# A minibinder against the epsilon subunit of Fusobacterium ATP synthase

Our target was the epsilon subunit from the F1 portion of Fusobacterium ATP synthase. The site was a set of strands and adjoining loops, where hydrophobic side chains lay among polar and charged ones.

Target sequence: MATFKVKVVTHTKKVVEHEADYVKVRTTEGELGILANHAPLVAELEMGIMEIDYDQKAKKDVYFLTGGFLEISNNEAVIIADDINNVNEIDVEEEDNEIRRLNQLLSEEVENVKILERKIQESTMKIEMRKCLISNKKTSSLE

The binder was a helical protein of 65 residues, starting from this sequence: GMTLEEERKTPEKNNALALIKDVLDLAEKGELTSKEFKKAKRQLKKDLKYLRRMFRAAKKEDEKQ

Predicted complex (target, then binder):
């Protein structure tokens, strides 16, 4: 099975690397599936799930991205992301606490409204993805 | 992109590829700052937005005949 390299980098020094069989990711123009030897591409990524199948599709890691950009060339996909989290490691209670904190700030501040709203959206989606990752796990045995 | 022909083909795509490579290089060296990352993202967004508009315009022209 042909593979390709995937690199994800952030400004917080988080790095993810895989020799992948398949990557599914959400772009601003829709969902994108990437196989080895994909045509060259540059795209903006939406906040959302990235799935990486590896080890001859025997393994799957699921990440939450908070936005970024994808470049594909020379059998390599490079992603520069705002942040990346393994969905299995997201702590729902911590994200709930962050949402409450951000809502408090939003009610008290007249500046940075868009930044605060974005951060609330990020934490909200992390919770949703943590809770809903299970739908992919529940159905993966039939695929 | 050293030639005029290369500069005229898809400058926004070439800018985007170069920016992504620069960000990757800085990140691998541990030198990527939040400020530089935000600047790169803003420029990439502008370059891709421009490319999408040009692609849509070219598609509409083909359809009009």

Nothing was measured at the bench: the structures and the outcomes were all computed. Each variant was built on the best design so far, called the reference, and compared with it.

## Around target Val9, His11 and Glu44

The first variant combined Val23→Ile and Phe37→Lys. Binder Val23 had touched target Ile80, while Phe37 lay against target His11, Ile80, Ala81 and Asp82. The pair was expected to make a weaker binder and was dropped. No reliable bound arrangement emerged. Losing the aromatic ring was a plausible cause, but the two changes were not separated.

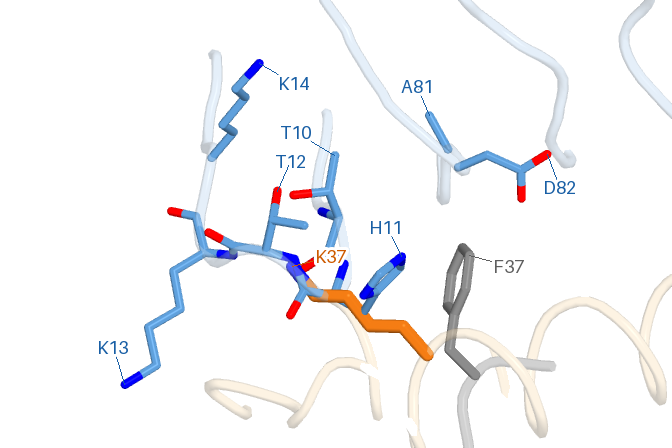
Phe37→Lys overlaid on the earlier pose, with the old side chain gray, the new one orange, and target residues including His11, Ala81 and Asp82 blue. Only one of the repeated predictions is pictured each time, with dashes for its possible hydrogen bonds; the text goes by what most predictions agree on, which may be fewer bonds.

Next came Ala27→Leu, in the binder's second helix, where alanine had reached only target Val9. This variant was expected to be a far stronger binder and became the reference. Leucine spanned target Val9, Thr10, His11 and Ile80, probably covering surface that a methyl group had left open.

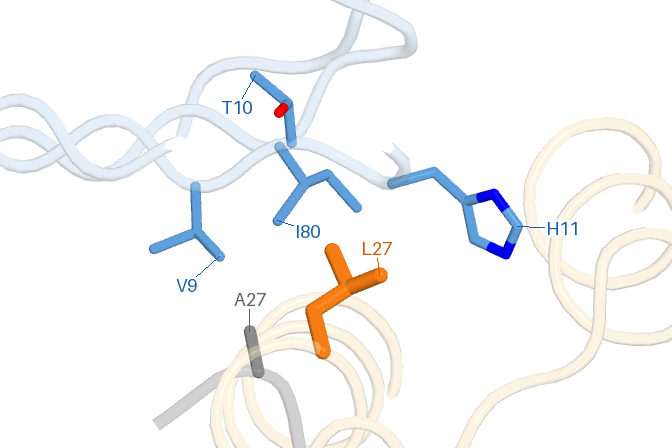
Ala27→Leu beside target Val9, Thr10, His11 and Ile80.

Phe37→Asn and Lys45→Tyr came together in the third helix. The phenylalanine had contacted target His11, Ala81 and Asp82, and the lysine had formed a salt bridge with target Glu44. Predicted binding was far weaker, so the reference stood. The binder could not be placed with confidence, and either the lost ring or the lost charge might have been responsible.

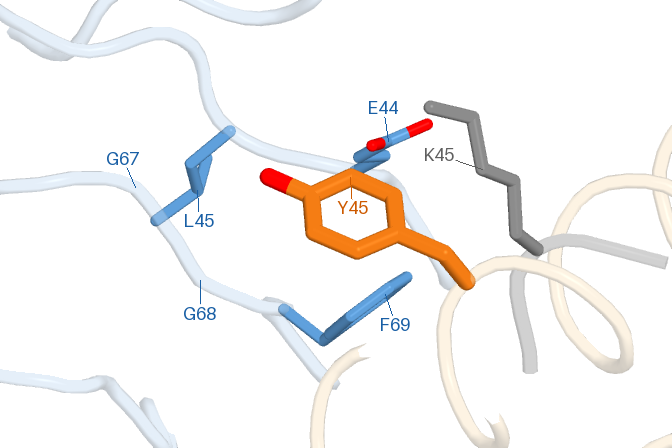
Lys45→Tyr overlaid on the earlier pose, near target Glu44 and Phe69.

Lys45→Leu then altered only that partner of target Glu44. It too was expected to be a far weaker binder and was discarded. Again the bound arrangement was uncertain, but an uncharged, greasy side chain was plausibly a poor neighbour for the target's carboxylate.

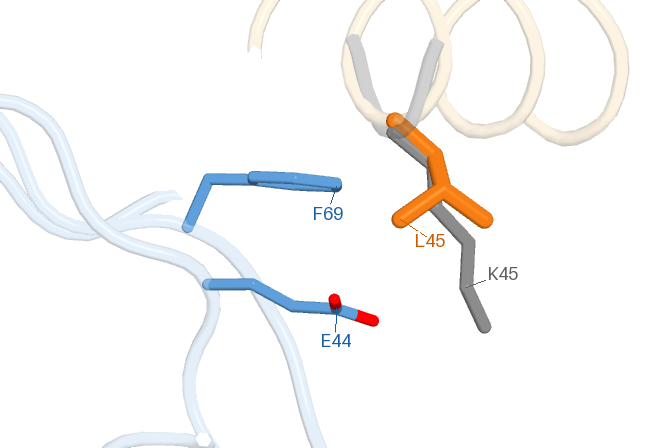
Lys45→Leu with target Glu44 and Phe69.

Back in the second helix, Leu24→Ala shortened a side chain that had rested on target Val9, Val78 and Ile80. The result was expected to be a stronger binder and took over as the reference. Alanine only grazed those residues, but binder Lys13 now touched target Pro40 and hydrogen-bonded to its backbone, and binder Ala16 met target Val42. Less bulk here may have let the helix settle closer further along.

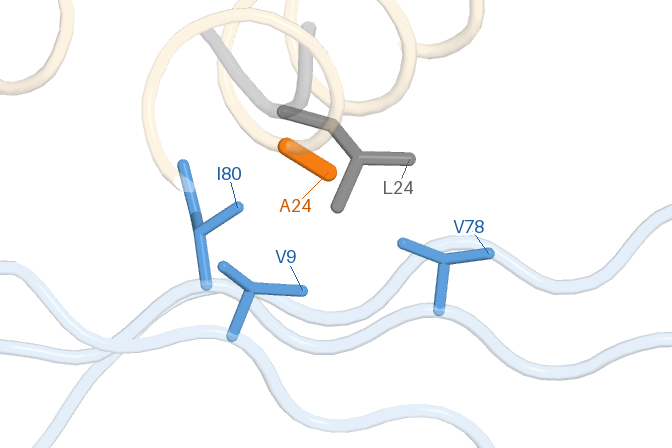
Leu24→Ala facing target Val9, Val78 and Ile80.

Phe37→Val was a single change to the ring lying on target His11, Ala81 and Asp82. A far weaker binder was predicted, and phenylalanine stayed. Valine kept only the His11 contact, which suggested that hydrophobicity was not enough without the reach to span this patch.

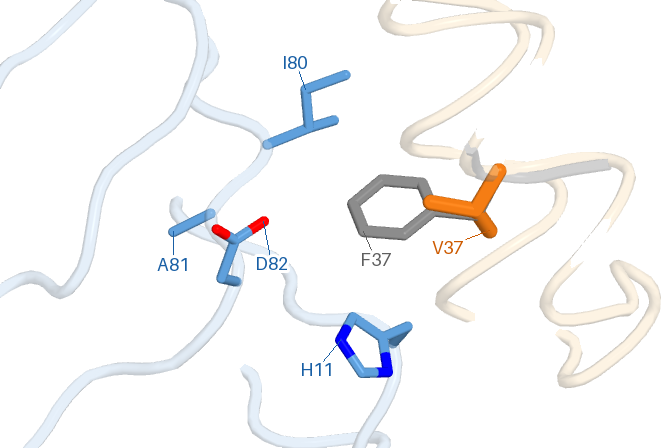
Phe37→Val among target His11, Ile80, Ala81 and Asp82.

Phe37→Tyr revisited that patch together with Leu32→Phe, at a binder loop position that had just brushed target His11. This variant was also expected to bind far more weakly and was set aside. Binder Phe32 remained marginal, while Tyr37 hydrogen-bonded to target Ala81 and Asp82, and packing by binder Lys13 and Ala16 was lost. Accommodating the hydroxyl may have shifted the binder, although the loop change could have contributed.

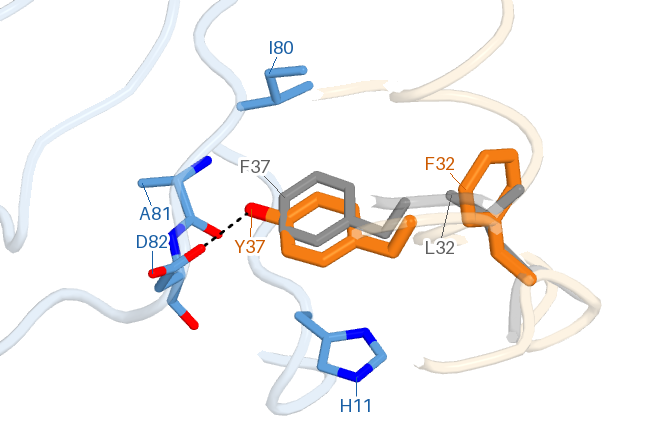
Phe37→Tyr and Leu32→Phe near target His11, Ile80, Ala81 and Asp82.

## The target's Glu29 loop and central strands

Arg52→Lys changed a third-helix residue that had hydrogen-bonded to target Thr28 and formed salt bridges with target Glu29 and Glu44. Expected binding was about the same, and the reference was retained. Lysine engaged only Glu29, so the other links appeared dispensable.

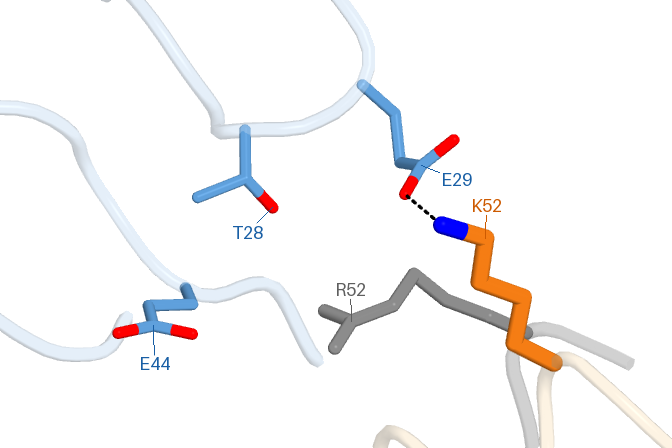
Arg52→Lys with target Thr28, Glu29 and Glu44.

With Ala24→Ile, we returned to the alanine that skimmed target Val9, Val78 and Ile80. The variant was expected to be a far weaker binder, so alanine remained. Isoleucine pressed against Val78 and Ile80, while binder Lys13 and Ala16 lost their contacts with target Pro40 and Val42. This fitted the idea that bulk at position 24 held the far end of the helix away.

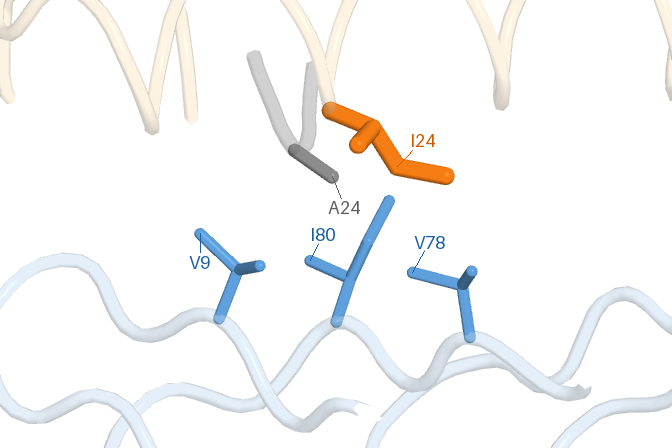
Ala24→Ile facing target Val9, Val78 and Ile80.

Another variant joined Glu28→Asp and Leu44→Met. The glutamate had formed a salt bridge with target Lys7, close to the like charge of target Glu17, and the leucine had leaned on target Phe69. Predicted binding fell sharply, and neither change was kept. Aspartate preserved the bridge, and methionine touched target Ile80 as well as Phe69, but binder Lys13 and Ala16 again disengaged. Either change might have tilted the binder.

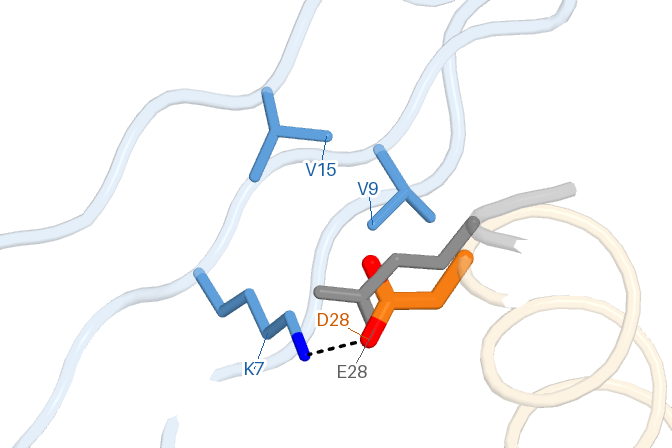
Glu28→Asp near target Lys7, Val9 and Val15.

## From target Pro40 across the site

Glu7→Tyr, in the first helix, arrived with Lys13→Phe. Binder Glu7 had no steady partner on the target, and binder Lys13 had touched target Pro40 and bonded to its backbone. Together they were expected to give a far stronger binder, which became the reference.

Phenylalanine covered target Pro40, Leu41 and Val42, whereas tyrosine scarcely reached Val42. Binder Arg8 took up the backbone hydrogen bond, and binder Ile20 also met Val42. The ring on this hydrophobic stretch offered a likely explanation, though neither change was tried alone.

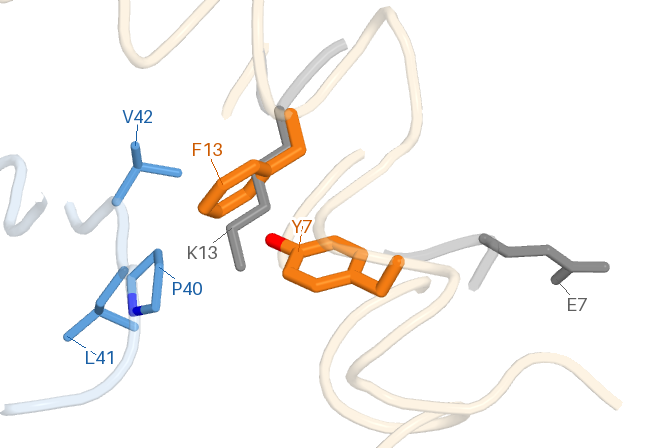
Lys13→Phe and Glu7→Tyr beside target Pro40, Leu41 and Val42.

Leu17→Arg replaced a second-helix side chain in contact with target Val42, Glu71 and Ser73. The variant was expected to be neither stronger nor weaker, and leucine stayed. Arginine made a salt bridge to Glu71 and a hydrogen bond to Ser73, while binder Lys21 lost its own bond to that serine. The gains and losses may have cancelled.

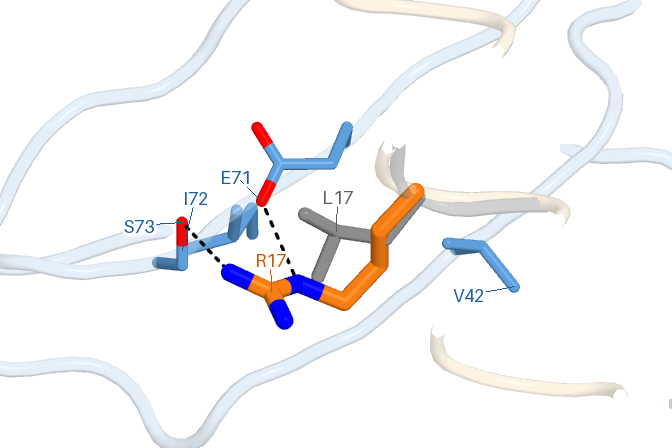
Leu17→Arg with target Val42, Glu71 and Ser73.

Phe13→Trp and Leu27→Phe enlarged two side chains, the first on target Pro40, Leu41 and Val42, the second on target Val9, Thr10, His11 and Ile80. A much weaker binder was expected, and the reference held. Both rings kept those partners, but binder Ile20 left target Val42 and binder Phe37 left target Ala81. One or both rings were perhaps too large to let their neighbours sit closely.

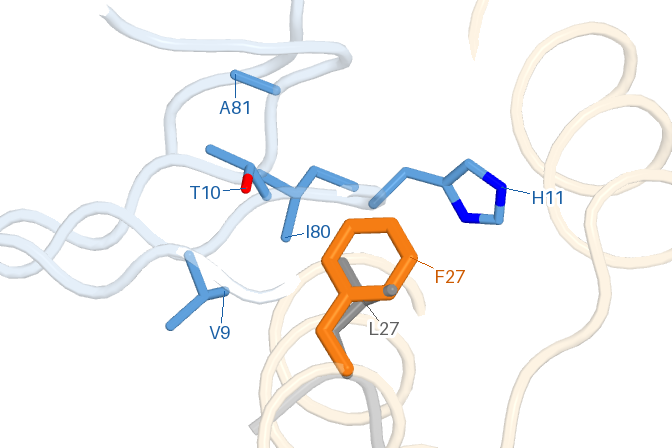
Leu27→Phe among target Val9, Thr10, His11, Ile80 and Ala81.

Arg52→Glu reversed the charge facing target Thr28, Glu29 and Glu44. Predicted binding hardly moved, and arginine remained. Glutamate kept the hydrogen bond to Thr28 but lost the salt bridges and sat near the like charge of Glu29. Charge seemed to matter little here, possibly because water screened it.

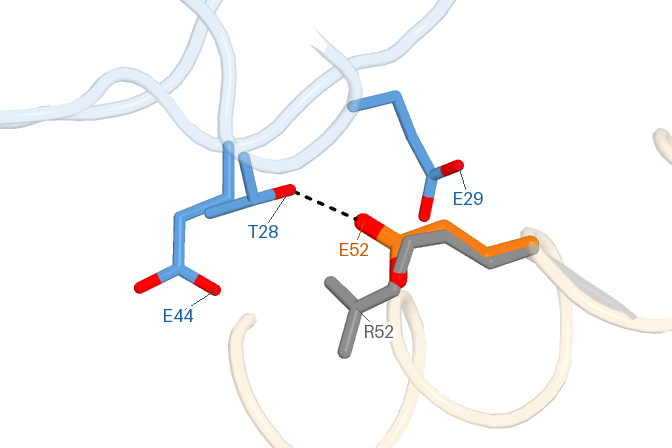
Arg52→Glu with target Thr28, Glu29 and Glu44.

Tyr7→Phe and Ala24→Ser altered two light contacts, the tyrosine's with target Val42 and the alanine's with target Val9, Val78 and Ile80. The variant was expected to bind about as well as the reference, which stayed. Binder Phe7 had no consistent contact, and serine only skimmed the same patch as alanine, consistent with small size being what mattered at position 24.

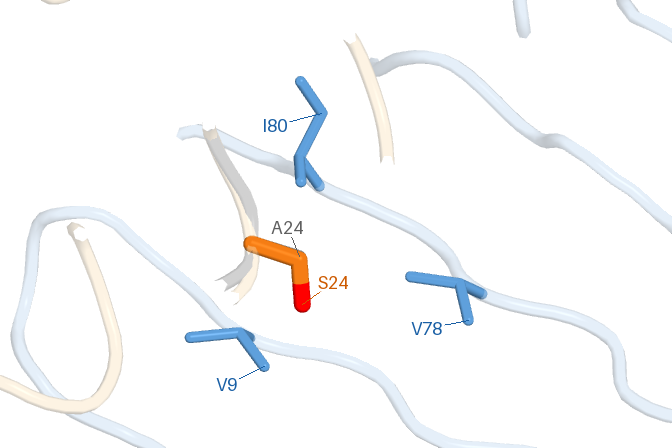
Ala24→Ser facing target Val9, Val78 and Ile80.

Leu17→Ile and Leu27→Ile followed. The first leucine had touched target Val42, Glu71 and Ser73, the second target Val9, Thr10, His11 and Ile80. Expected strength was essentially unchanged, and both leucines were retained. Binder Ile17 gave up Ser73, and binder Ile27 gave up His11 and Ile80. New packing by binder Ala16 and Glu28 may have compensated.

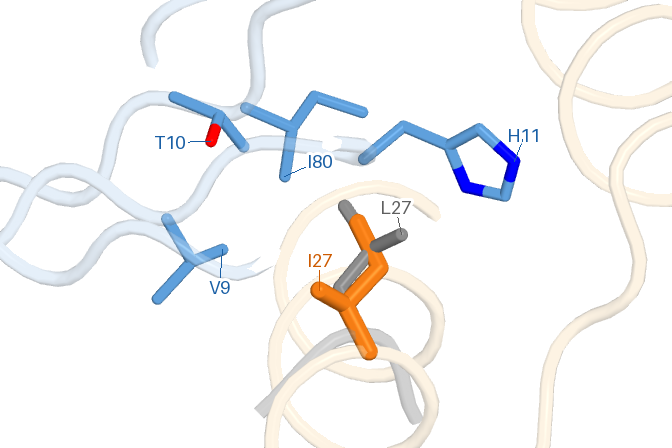
Leu27→Ile beside target Val9, Thr10, His11 and Ile80.

## The ends of the binder's third helix

Phe55→Trp changed a residue that had only brushed target Leu41. A binder of similar strength was predicted, leaving the reference in place. Tryptophan lay against target Glu29, a contact perhaps too peripheral to matter.

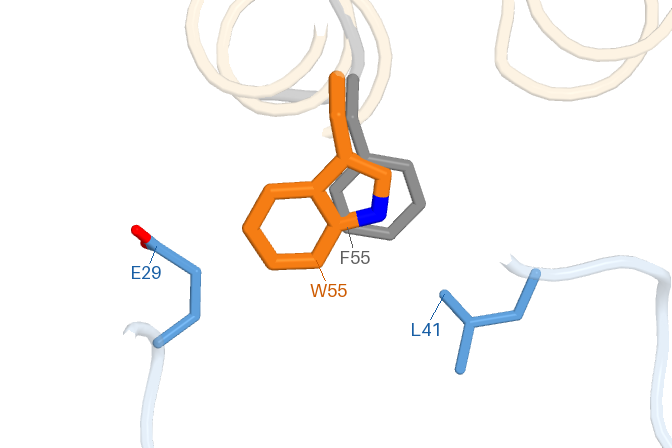
Phe55→Trp near target Glu29 and Leu41.

At the other end, Ser34→Pro replaced a residue hydrogen-bonded to target His11. This variant was also expected to bind comparably and was not carried forward. Proline rested on the histidine instead, and was probably tolerated because it sat near the start of the helix.

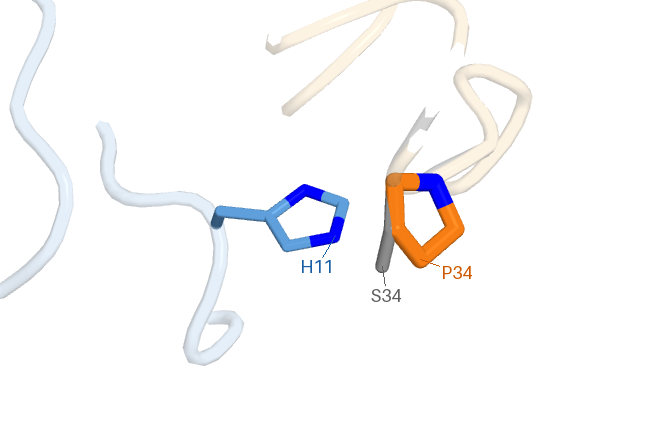
Ser34→Pro beside target His11.

## The whole interface

The best design carried Glu7→Tyr, Lys13→Phe, Leu24→Ala and Ala27→Leu. It was expected to be a far stronger binder than the start, and its interface was modelled with confidence.

Final sequence: GMTLEEYRKTPEFNNALALIKDVADLLEKGELTSKEFKKAKRQLKKDLKYLRRMFRAAKKEDEKQ

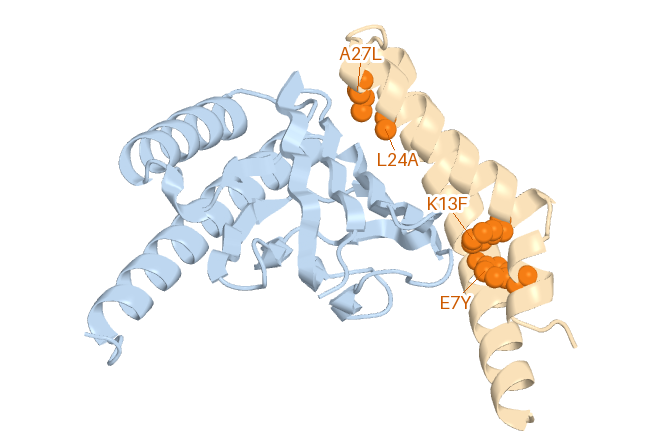
The final complex, with the target pale blue, the binder pale orange, and side chains that differ from the start as orange spheres.

So what did this target want? Along the binder's second helix, the predictions favored hydrophobic side chains of fitting size: phenylalanine at 13 over target Pro40 to Val42, introduced alongside tyrosine at 7, and leucine or isoleucine at 27 over target Val9. Between them, they favored a small residue at 24. On the third helix, they favored phenylalanine at 37 between target His11 and Asp82, and lysine at 45 opposite target Glu44. Binder Ile20, Lys41 and Leu48 also lined the interface around target Phe69, but were never varied.

Binder positions 17, 34, 52 and 55 tolerated the alternatives tried. The predictions argued against bulk at 24, against replacing Phe37 or Lys45, and against two paired changes: larger rings at 13 and 27, and aspartate at 28 with methionine at 44. Overall, they appeared to favor a binder seated along its whole length over one with extra contacts at a single spot.